# Designing a minibinder for RNA-binding protein 43

The target is RNA-binding protein 43 isoform X2 from Hylobatidae, possibly a single domain of it.

Target sequence: MASVLNVKESKAPERTVVVAGLPVDLFSDQLLAILVKSHFQDIKNEGGDVEDVIYPTRTKGVAYVIFKEKKVAENVIRQKKHWLARKARHAELTVSHFSDKIFISVNAILDLSVFGKEVILETLVKDLKKKIPSLSFSSLKPNGRISVEGSFLAFKRLKESLLIQEIIN

Starting binder sequence: MKKKVAVVYPYDKDDGEILLTIIWKDSSGSVKPLPIYITISGNSGITAEDLVELFAVDDDEFEQVDSPEELAELIEALEEE

Predicted structure:
Amino acid sequence: MASVLNVKESKAPERTVVVAGLPVDLFSDQLLAILVKSHFQDIKNEGGDVEDVIYPTRTKGVAYVIFKEKKVAENVIRQKKHWLARKARHAELTVSHFSDKIFISVNAILDLSVFGKEVILETLVKDLKKKIPSLSFSSLKPNGRISVEGSFLAFKRLKESLLIQEIIN
Amino acid sequence: MKKKVAVVYPYDKDDGEILLTIIWKDSSGSVKPLPIYITISGNSGITAEDLVELFAVDDDEFEQVDSPEELAELIEALEEE
Repeated sequence: MASVLNVKESKAPERTVVVAGLPVDLFSDQLLAILVKSHFQDIKNEGGDVEDVIYPTRTKGVAYVIFKEKKVAENVIRQKKHWLARKARHAELTVSHFSDKIFISVNAILDLSVFGKEVILETLVKDLKKKIPSLSFSSLKPNGRISVEGSFLAFKRLKESLLIQEIIN
Repeated sequence: MKKKVAVVYPYDKDDGEILLTIIWKDSSGSVKPLPIYITISGNSGITAEDLVELFAVDDDEFEQVDSPEELAELIEALEEE
């Protein structure tokens, strides 16, 4: 909760809309992501350039749509009706302001050599994977460098873990 | 042992890259940097400023520097303590 409030003041929430009511019984997740992106890129629906679509989410039938410009998100929210239609089927969508932080993908290169030799570093990486299973780690290089990919929340956890890591741990 | 976080903005802010360094002073008095390069994946709309805020908020040992030269000066100052 506290970390969500701190990030809520960033510009990404202003460009993000929450879309609910996706017809999960009618279409696959892959097709729904495509249909959602197509719908919100269409200017006929008050849409515009879509930077990203986050789907599936932890909530069934809910997607997050991130526009490149906040004015597009405002226009989409102001539009009274959104319908996702394919062939003879349709579903009414609910579009609202983003109220919570969702994951945004981050890549980092860490230099872990400060924590010790390669054997110690392999143990450290194994422990980090256990603590933060949503992170994706590359192979640890002999020079102590490693690539890591994950969400903002996963990286906040990563930072906190590194800050408490001691030499002898 | 106490740790400090320093953030260096990249020269090219349009690339969305920042250098995040975790700096700590161990019990022997040595200062050890841990450089982290953060690249924003995809077209997320997250700026380098957003990343700084995410990593630095609520860190009462946070110190921000604007260049690699300032980071080197900070490290030298910590070694004198």

All structures and binding outcomes here are computed predictions, not measurements.

1. What does Ile38Gln do in the binder's third strand? Result: It is predicted to destabilize the complex. Ile38 lies lightly against target Val106, Asn107 and Ala108, whereas the variant cannot be placed reliably on the target. A polar amide may be a poor substitute for a branched hydrocarbon that suits a strand.

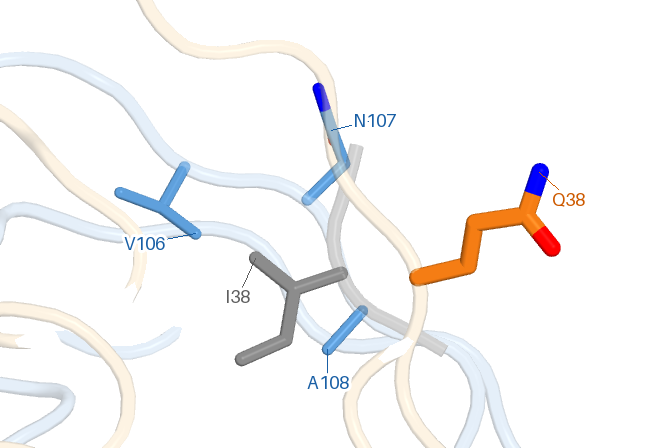
Ile38Gln near target Val106, Asn107 and Ala108, with the old side chain gray, the new one orange and target residues blue. The close-ups each come from a single predicted structure, whose polar contacts are dashed; a bond that most other predictions lack is treated as absent in the text.

2. How does Met1Ser/Val57Ser, in two binder loops, fare? Result: The calculation strongly favors it, and it becomes the parent sequence. Position 1 gives up a faint contact with target Glu166, while Ser57 now grazes target Lys159. Binder Asp60 gains a salt bridge to that lysine, and binder Trp24 moves from target Ile167 to Leu163. The benefit may be indirect, and neither mutation can be credited alone.

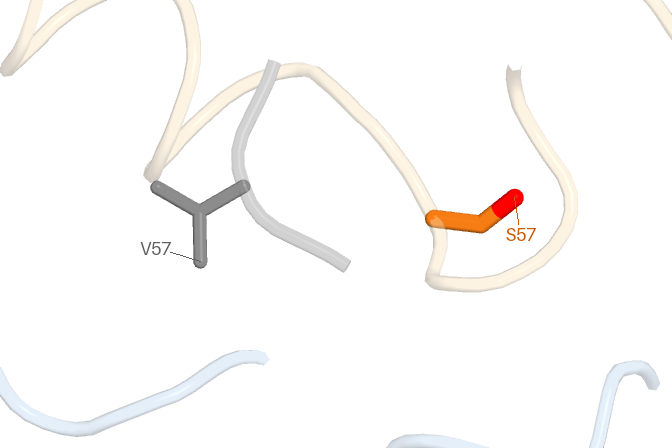
Val57Ser, with no target residue close enough to be drawn.

3. What follows from Ser44Tyr/Ile46Tyr, in the loop after the third strand? Result: The pair is expected to hurt considerably. Tyr44 only brushes target Asp100. Tyr46 keeps the isoleucine's contacts with target Lys101 and Ile104 and hydrogen-bonds to the Lys101 backbone, but loses Phe152. The binder shifts and sheds contacts elsewhere, perhaps because two large rings are hard to fit together.

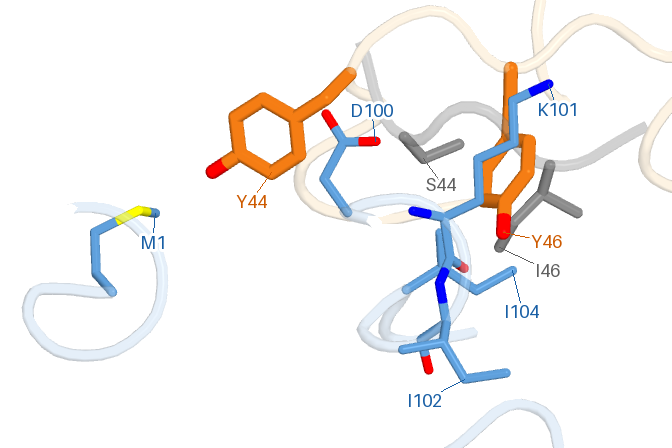
Ser44Tyr/Ile46Tyr near target Asp100, Lys101, Ile102 and Ile104.

4. What about Trp24His/Lys32Val/Ser44Tyr/Gly45Gln, spanning two strands and a loop? Result: It is computed to be highly unfavorable. No dependable binding arrangement emerges. In the parent, Trp24 covers target Val114, Phe115, Leu163 and Glu166, and Lys32 also rests on Val114. A smaller, more polar histidine could leave this largely oily patch exposed, though any of the mutations may contribute.

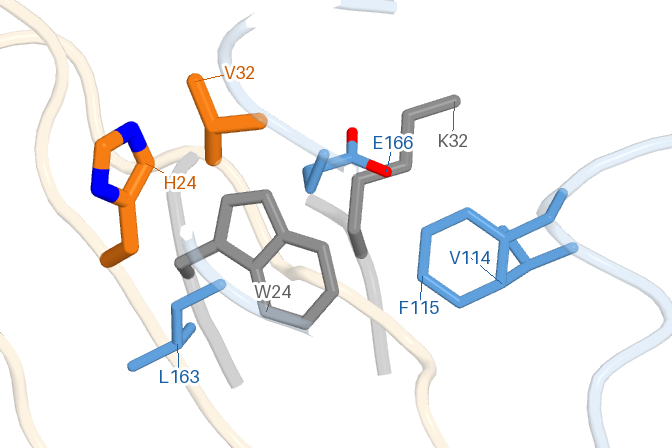
Trp24His/Lys32Val near target Val114, Phe115, Leu163 and Glu166.

5. How does Tyr37Phe/Asp50Ser, in the third strand and first helix, compare? Result: The calculation disfavors it. Phe37 keeps the backbone hydrogen bond to target Ile109 but loses the tyrosine's packing there. Neutral Ser50 cannot replace the aspartate's salt bridge to target Lys101, and the binder moves. Either loss could matter.

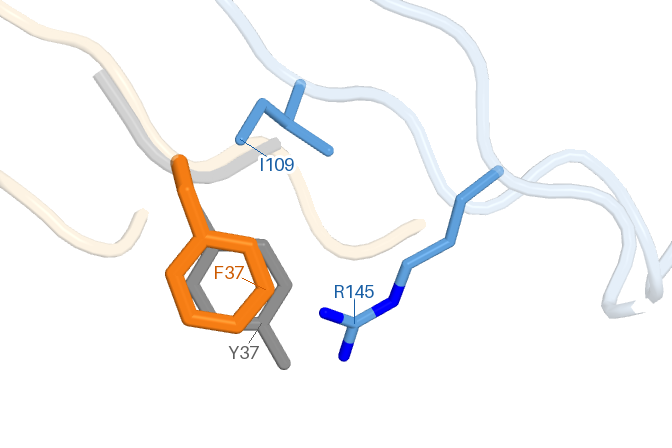
Tyr37Phe near target Ile109 and Arg145.

6. What happens with Phe55Trp, in the first helix? Result: It is expected to hurt. Both rings lie against target Phe155 and Lys159, and the backbone hydrogen bond to Lys159 remains. However, the binder shifts and its Ile38 leaves target Val106, suggesting that the larger ring fits only by displacing its surroundings.

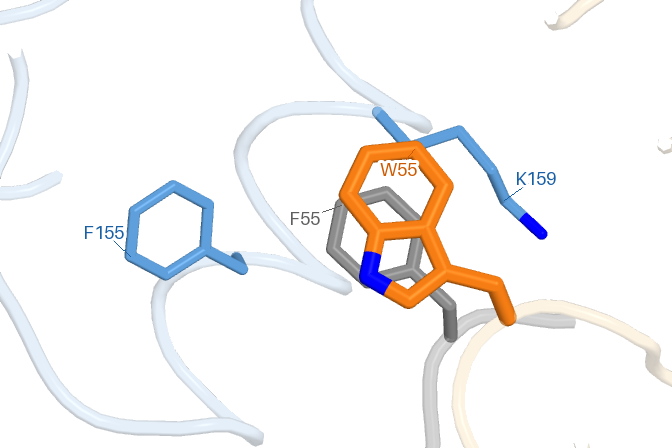
Phe55Trp near target Phe155 and Lys159.

7. What is the effect of Lys32Leu, in the third strand? Result: It is predicted to destabilize the complex severely. Lys32 rests on target Val114, but with leucine the binder finds no trustworthy placement. Leucine would seem a natural partner for valine, so this contact does not explain the result. Lysine's reach or charge may matter.

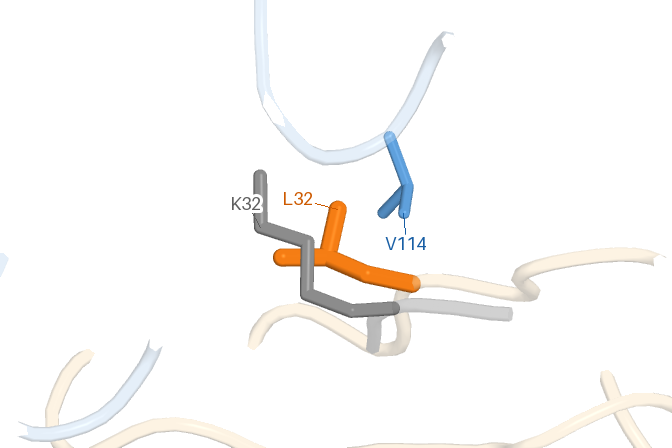
Lys32Leu near target Val114.

8. How does Pro35Arg/Ile46Tyr/Glu49Pro/Asp50Glu, across strand, loop and helix, perform? Result: It is computed to be favorable and becomes the parent sequence. Arg35 keeps the backbone hydrogen bond to target Asp111, and Tyr46 rests on target Ile104. Pro49 and Glu50 make no lasting target contact, so the salt bridge to target Lys101 disappears. In the shifted complex, binder Lys3 hydrogen-bonds to target Asn169, Trp24 reaches target Ile168 and Leu34 regains target Val114. No mutation is isolated, but Tyr46, also present in variant 3, is evidently tolerated here.

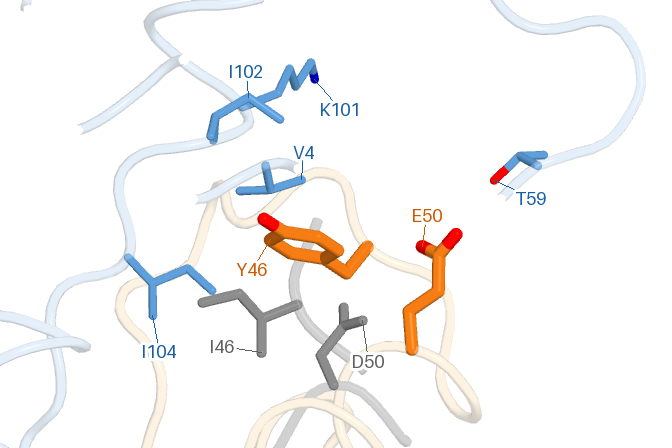
Ile46Tyr and Asp50Glu near target Val4, Thr59, Lys101, Ile102 and Ile104.

9. What comes of Ser1Asn/Pro33Leu/Tyr37Met/Ser44Gly, in two loops and the third strand? Result: The calculation strongly disfavors it. Locally little changes: position 33 still skims target Val114, Met37 keeps the backbone bond to target Ile109, and position 1 loses only a faint contact. Yet binder Lys3, Trp24 and Leu34 all lose the contacts gained in variant 8, which may account for the decline.

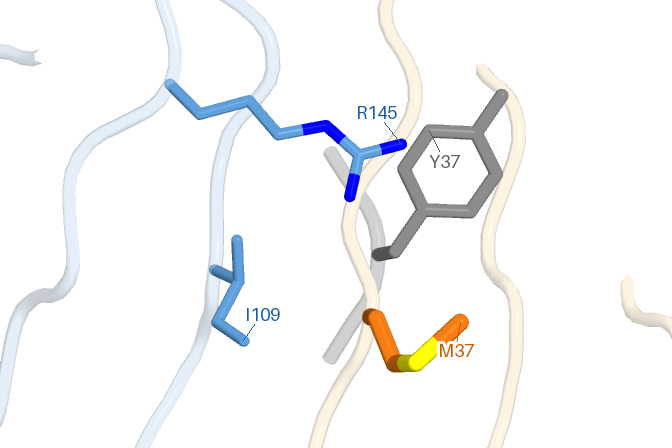
Tyr37Met near target Ile109 and Arg145.

10. And Trp24Met/Leu54Met, in the second strand and first helix? Result: This pair is computed to be unfavorable. Met54 meets target Phe152 just as leucine does. Met24 keeps target Phe115 but trades Val114 and Ile168 for Leu163 and Ile167, losing the tryptophan's hydrogen bond to the Ile168 backbone as the binder shifts. Together with variant 4, this suggests a preference for the broad indole ring, although neither tests it alone.

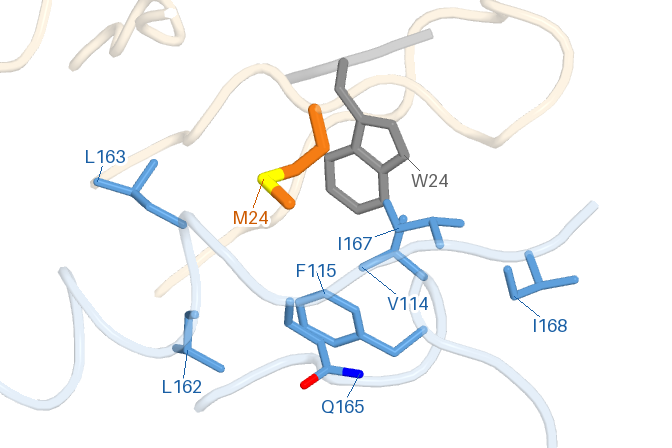
Trp24Met near target Val114, Phe115, Leu163, Ile167 and Ile168.

11. What does Ile40Glu/Asn43Gln do at the end of the third strand and in the next loop? Result: It is predicted to destabilize the complex. Glu40 exchanges light contact with target Ile104 and Ser105 for a hydrogen bond to Asn107, while Gln43 brushes target Ile102 and Phe103. The binder moves, and its Lys3, Trp24 and Leu34 lose target Asn169, Ile168 and Leu162, respectively. The new polar contact apparently does not compensate.

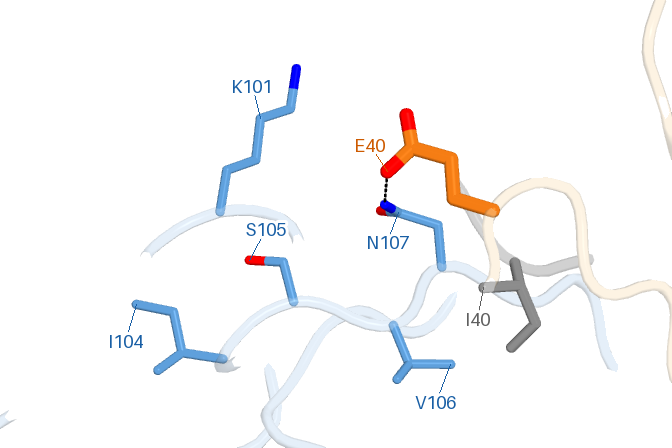
Ile40Glu near target Ile104, Ser105, Val106 and Asn107.

12. How does Lys32Glu/Pro33Val/Gly45Leu/Glu53Ile, across strand, loop and helix, fare? Result: It is expected to hurt badly. Positions 32 and 33 keep their contacts with target Val114, Leu45 grazes target Asp100 and Ile102, and Ile53 loses the glutamate's slight contact with target Arg58. The shifted binder lets go of target Ile168 and Asn169. Charge reversal at position 32 is one possible cause among several.

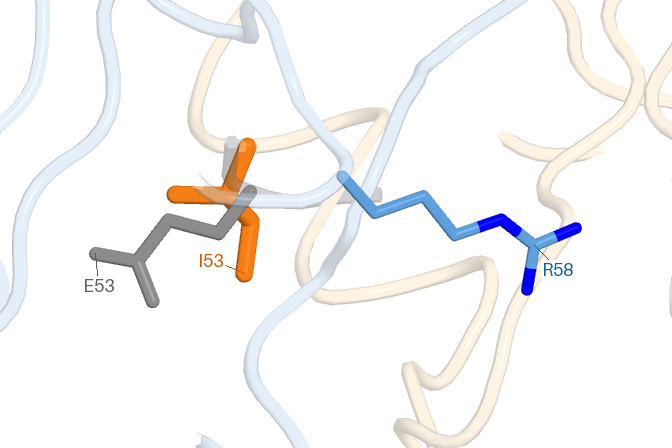
Glu53Ile near target Arg58.

13. What about Ile22Val/Pro33Ala/Tyr46Phe/Glu53Asp, which trims each side chain? Result: The calculation disfavors it. Val22 still meets target Leu163, and Ala33 still skims target Val114. Position 46 switches from target Ile104 to Ile102, while Asp53 contacts target Val4 and hydrogen-bonds to its backbone. Binder Lys3 loses its bond to target Asn169, but the contacts single out no mutation as the cause.

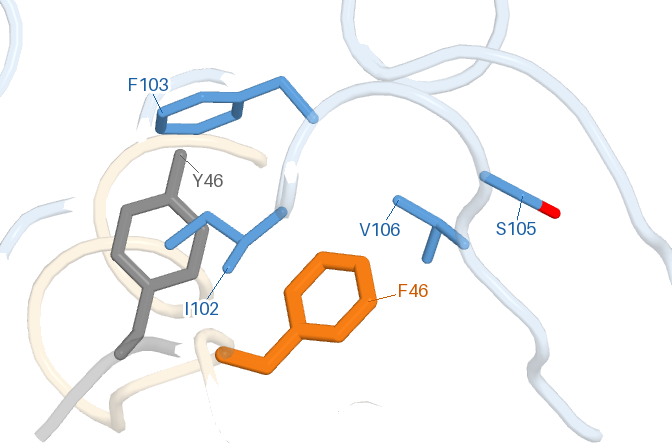
Tyr46Phe near target Ile102, Phe103, Ser105 and Val106.

14. What follows from Lys3Glu/Lys32Met/Ile40Leu/Ala56Gly, in two loops and the third strand? Result: It is computed to be very unfavorable. Glu3 abandons the lysine's contacts with target Ile168 and Asn169, and the binder shifts. Met32 retains target Val114, Leu40 settles against target Phe103 and Val106, and Gly56 stays near target Lys159. An acid may be unwelcome near the end of the target chain, but this variant also removes Lys32, so the cause is uncertain.

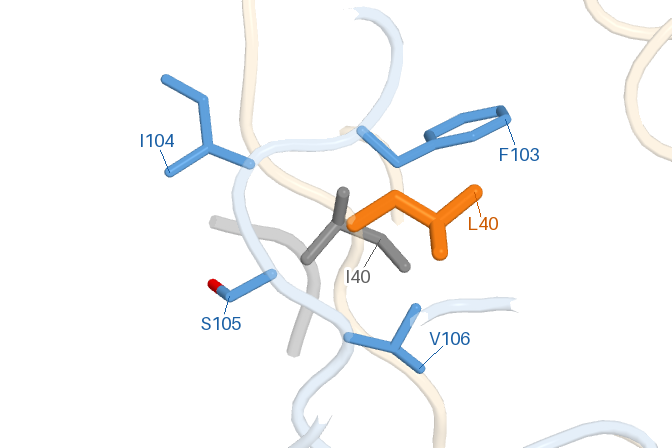
Ile40Leu near target Phe103, Ile104, Ser105 and Val106.

15. What is the effect of Tyr37Gln, in the third strand? Result: It is predicted to destabilize the complex markedly. The backbone bond to target Ile109 survives, yet binder Lys3 and Trp24 lose target Asn169 and Ile168. Phenylalanine and methionine here also appear in disfavored variants, so tyrosine may help position the strand in a way its direct contacts do not reveal.

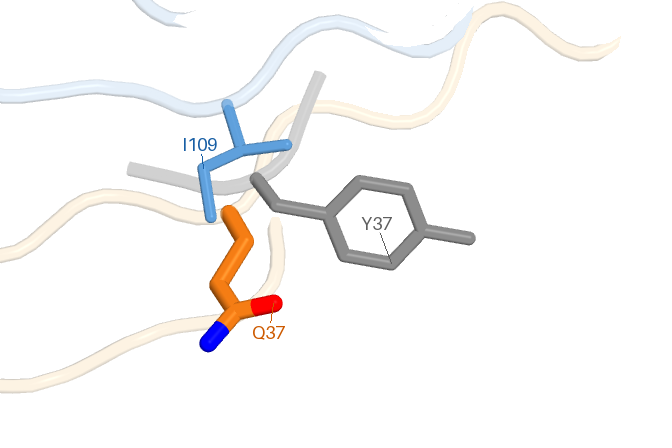
Tyr37Gln near target Ile109.

16. What does Lys2Val do, in the binder's opening loop? Result: It is expected to help and becomes the parent sequence. Neither residue makes lasting contact with the target. Elsewhere, binder Leu20 gains packing against target Phe155, and Trp24 hydrogen-bonds to the target Ile167 backbone. The effect is presumably indirect, perhaps through steadying the binder's own structure.

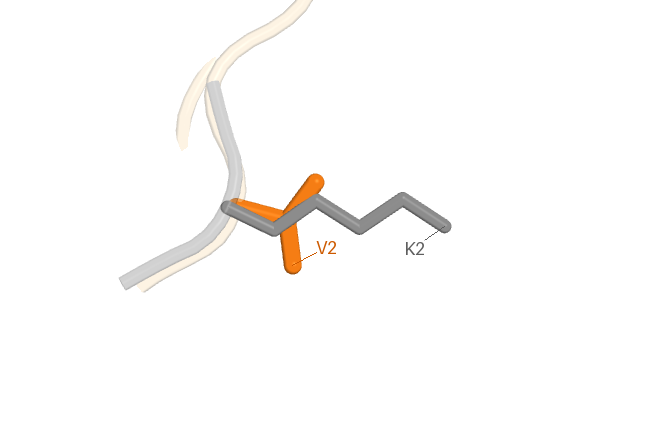
Lys2Val, with no target residue close enough to be drawn.

The best design carries Met1Ser/Lys2Val/Pro35Arg/Ile46Tyr/Glu49Pro/Asp50Glu/Val57Ser. The calculation strongly favors it over the start and models its interface with confidence.

Final binder sequence: SVKKVAVVYPYDKDDGEILLTIIWKDSSGSVKPLRIYITISGNSGYTAPELVELFASDDDEFEQVDSPEELAELIEALEEE

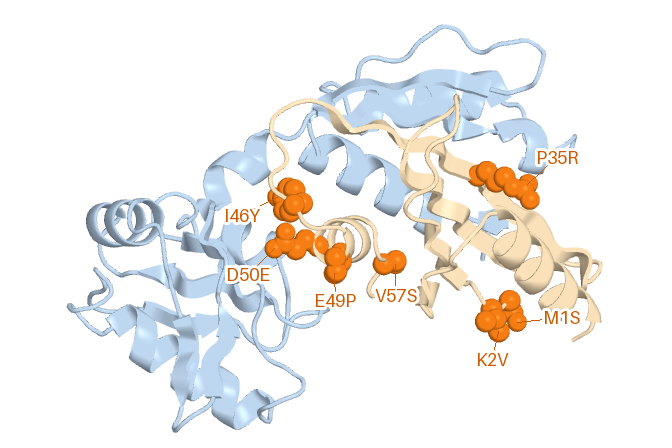
The final complex, with the target pale blue, the binder pale orange and side chains that differ from the start as orange spheres.

The predictions favor a binder that pairs a strand with the target's own: binder positions 35, 37, 39 and 41 form backbone hydrogen bonds with target Asp111, Ile109, Asn107 and Ser105. Beside this pairing, they favor nonpolar cover for a hydrophobic surface. Binder Leu20, Ile36, Ile38 and Phe55 gather around target Phe155, and Leu54 and Phe55 meet target Phe152. Binder Ile40 and Tyr46 rest on target Ile104, Ile22 on target Leu163, and Trp24 and Leu34 on target Val114 and Phe115. Designs also tend to fare better when binder Lys3 and Trp24 hold the target's tail, from Ile167 to Asn169.

Single mutations argue against glutamine at binder position 37 or 38, leucine at 32 and tryptophan at 55. Combined mutations suggest, less firmly, avoiding smaller side chains at 24 and acids at 3, 32 or 40. Every variant that replaces Lys32 or Tyr37 is disfavored, so the predictions support keeping both, even where a substitute preserves the local contact.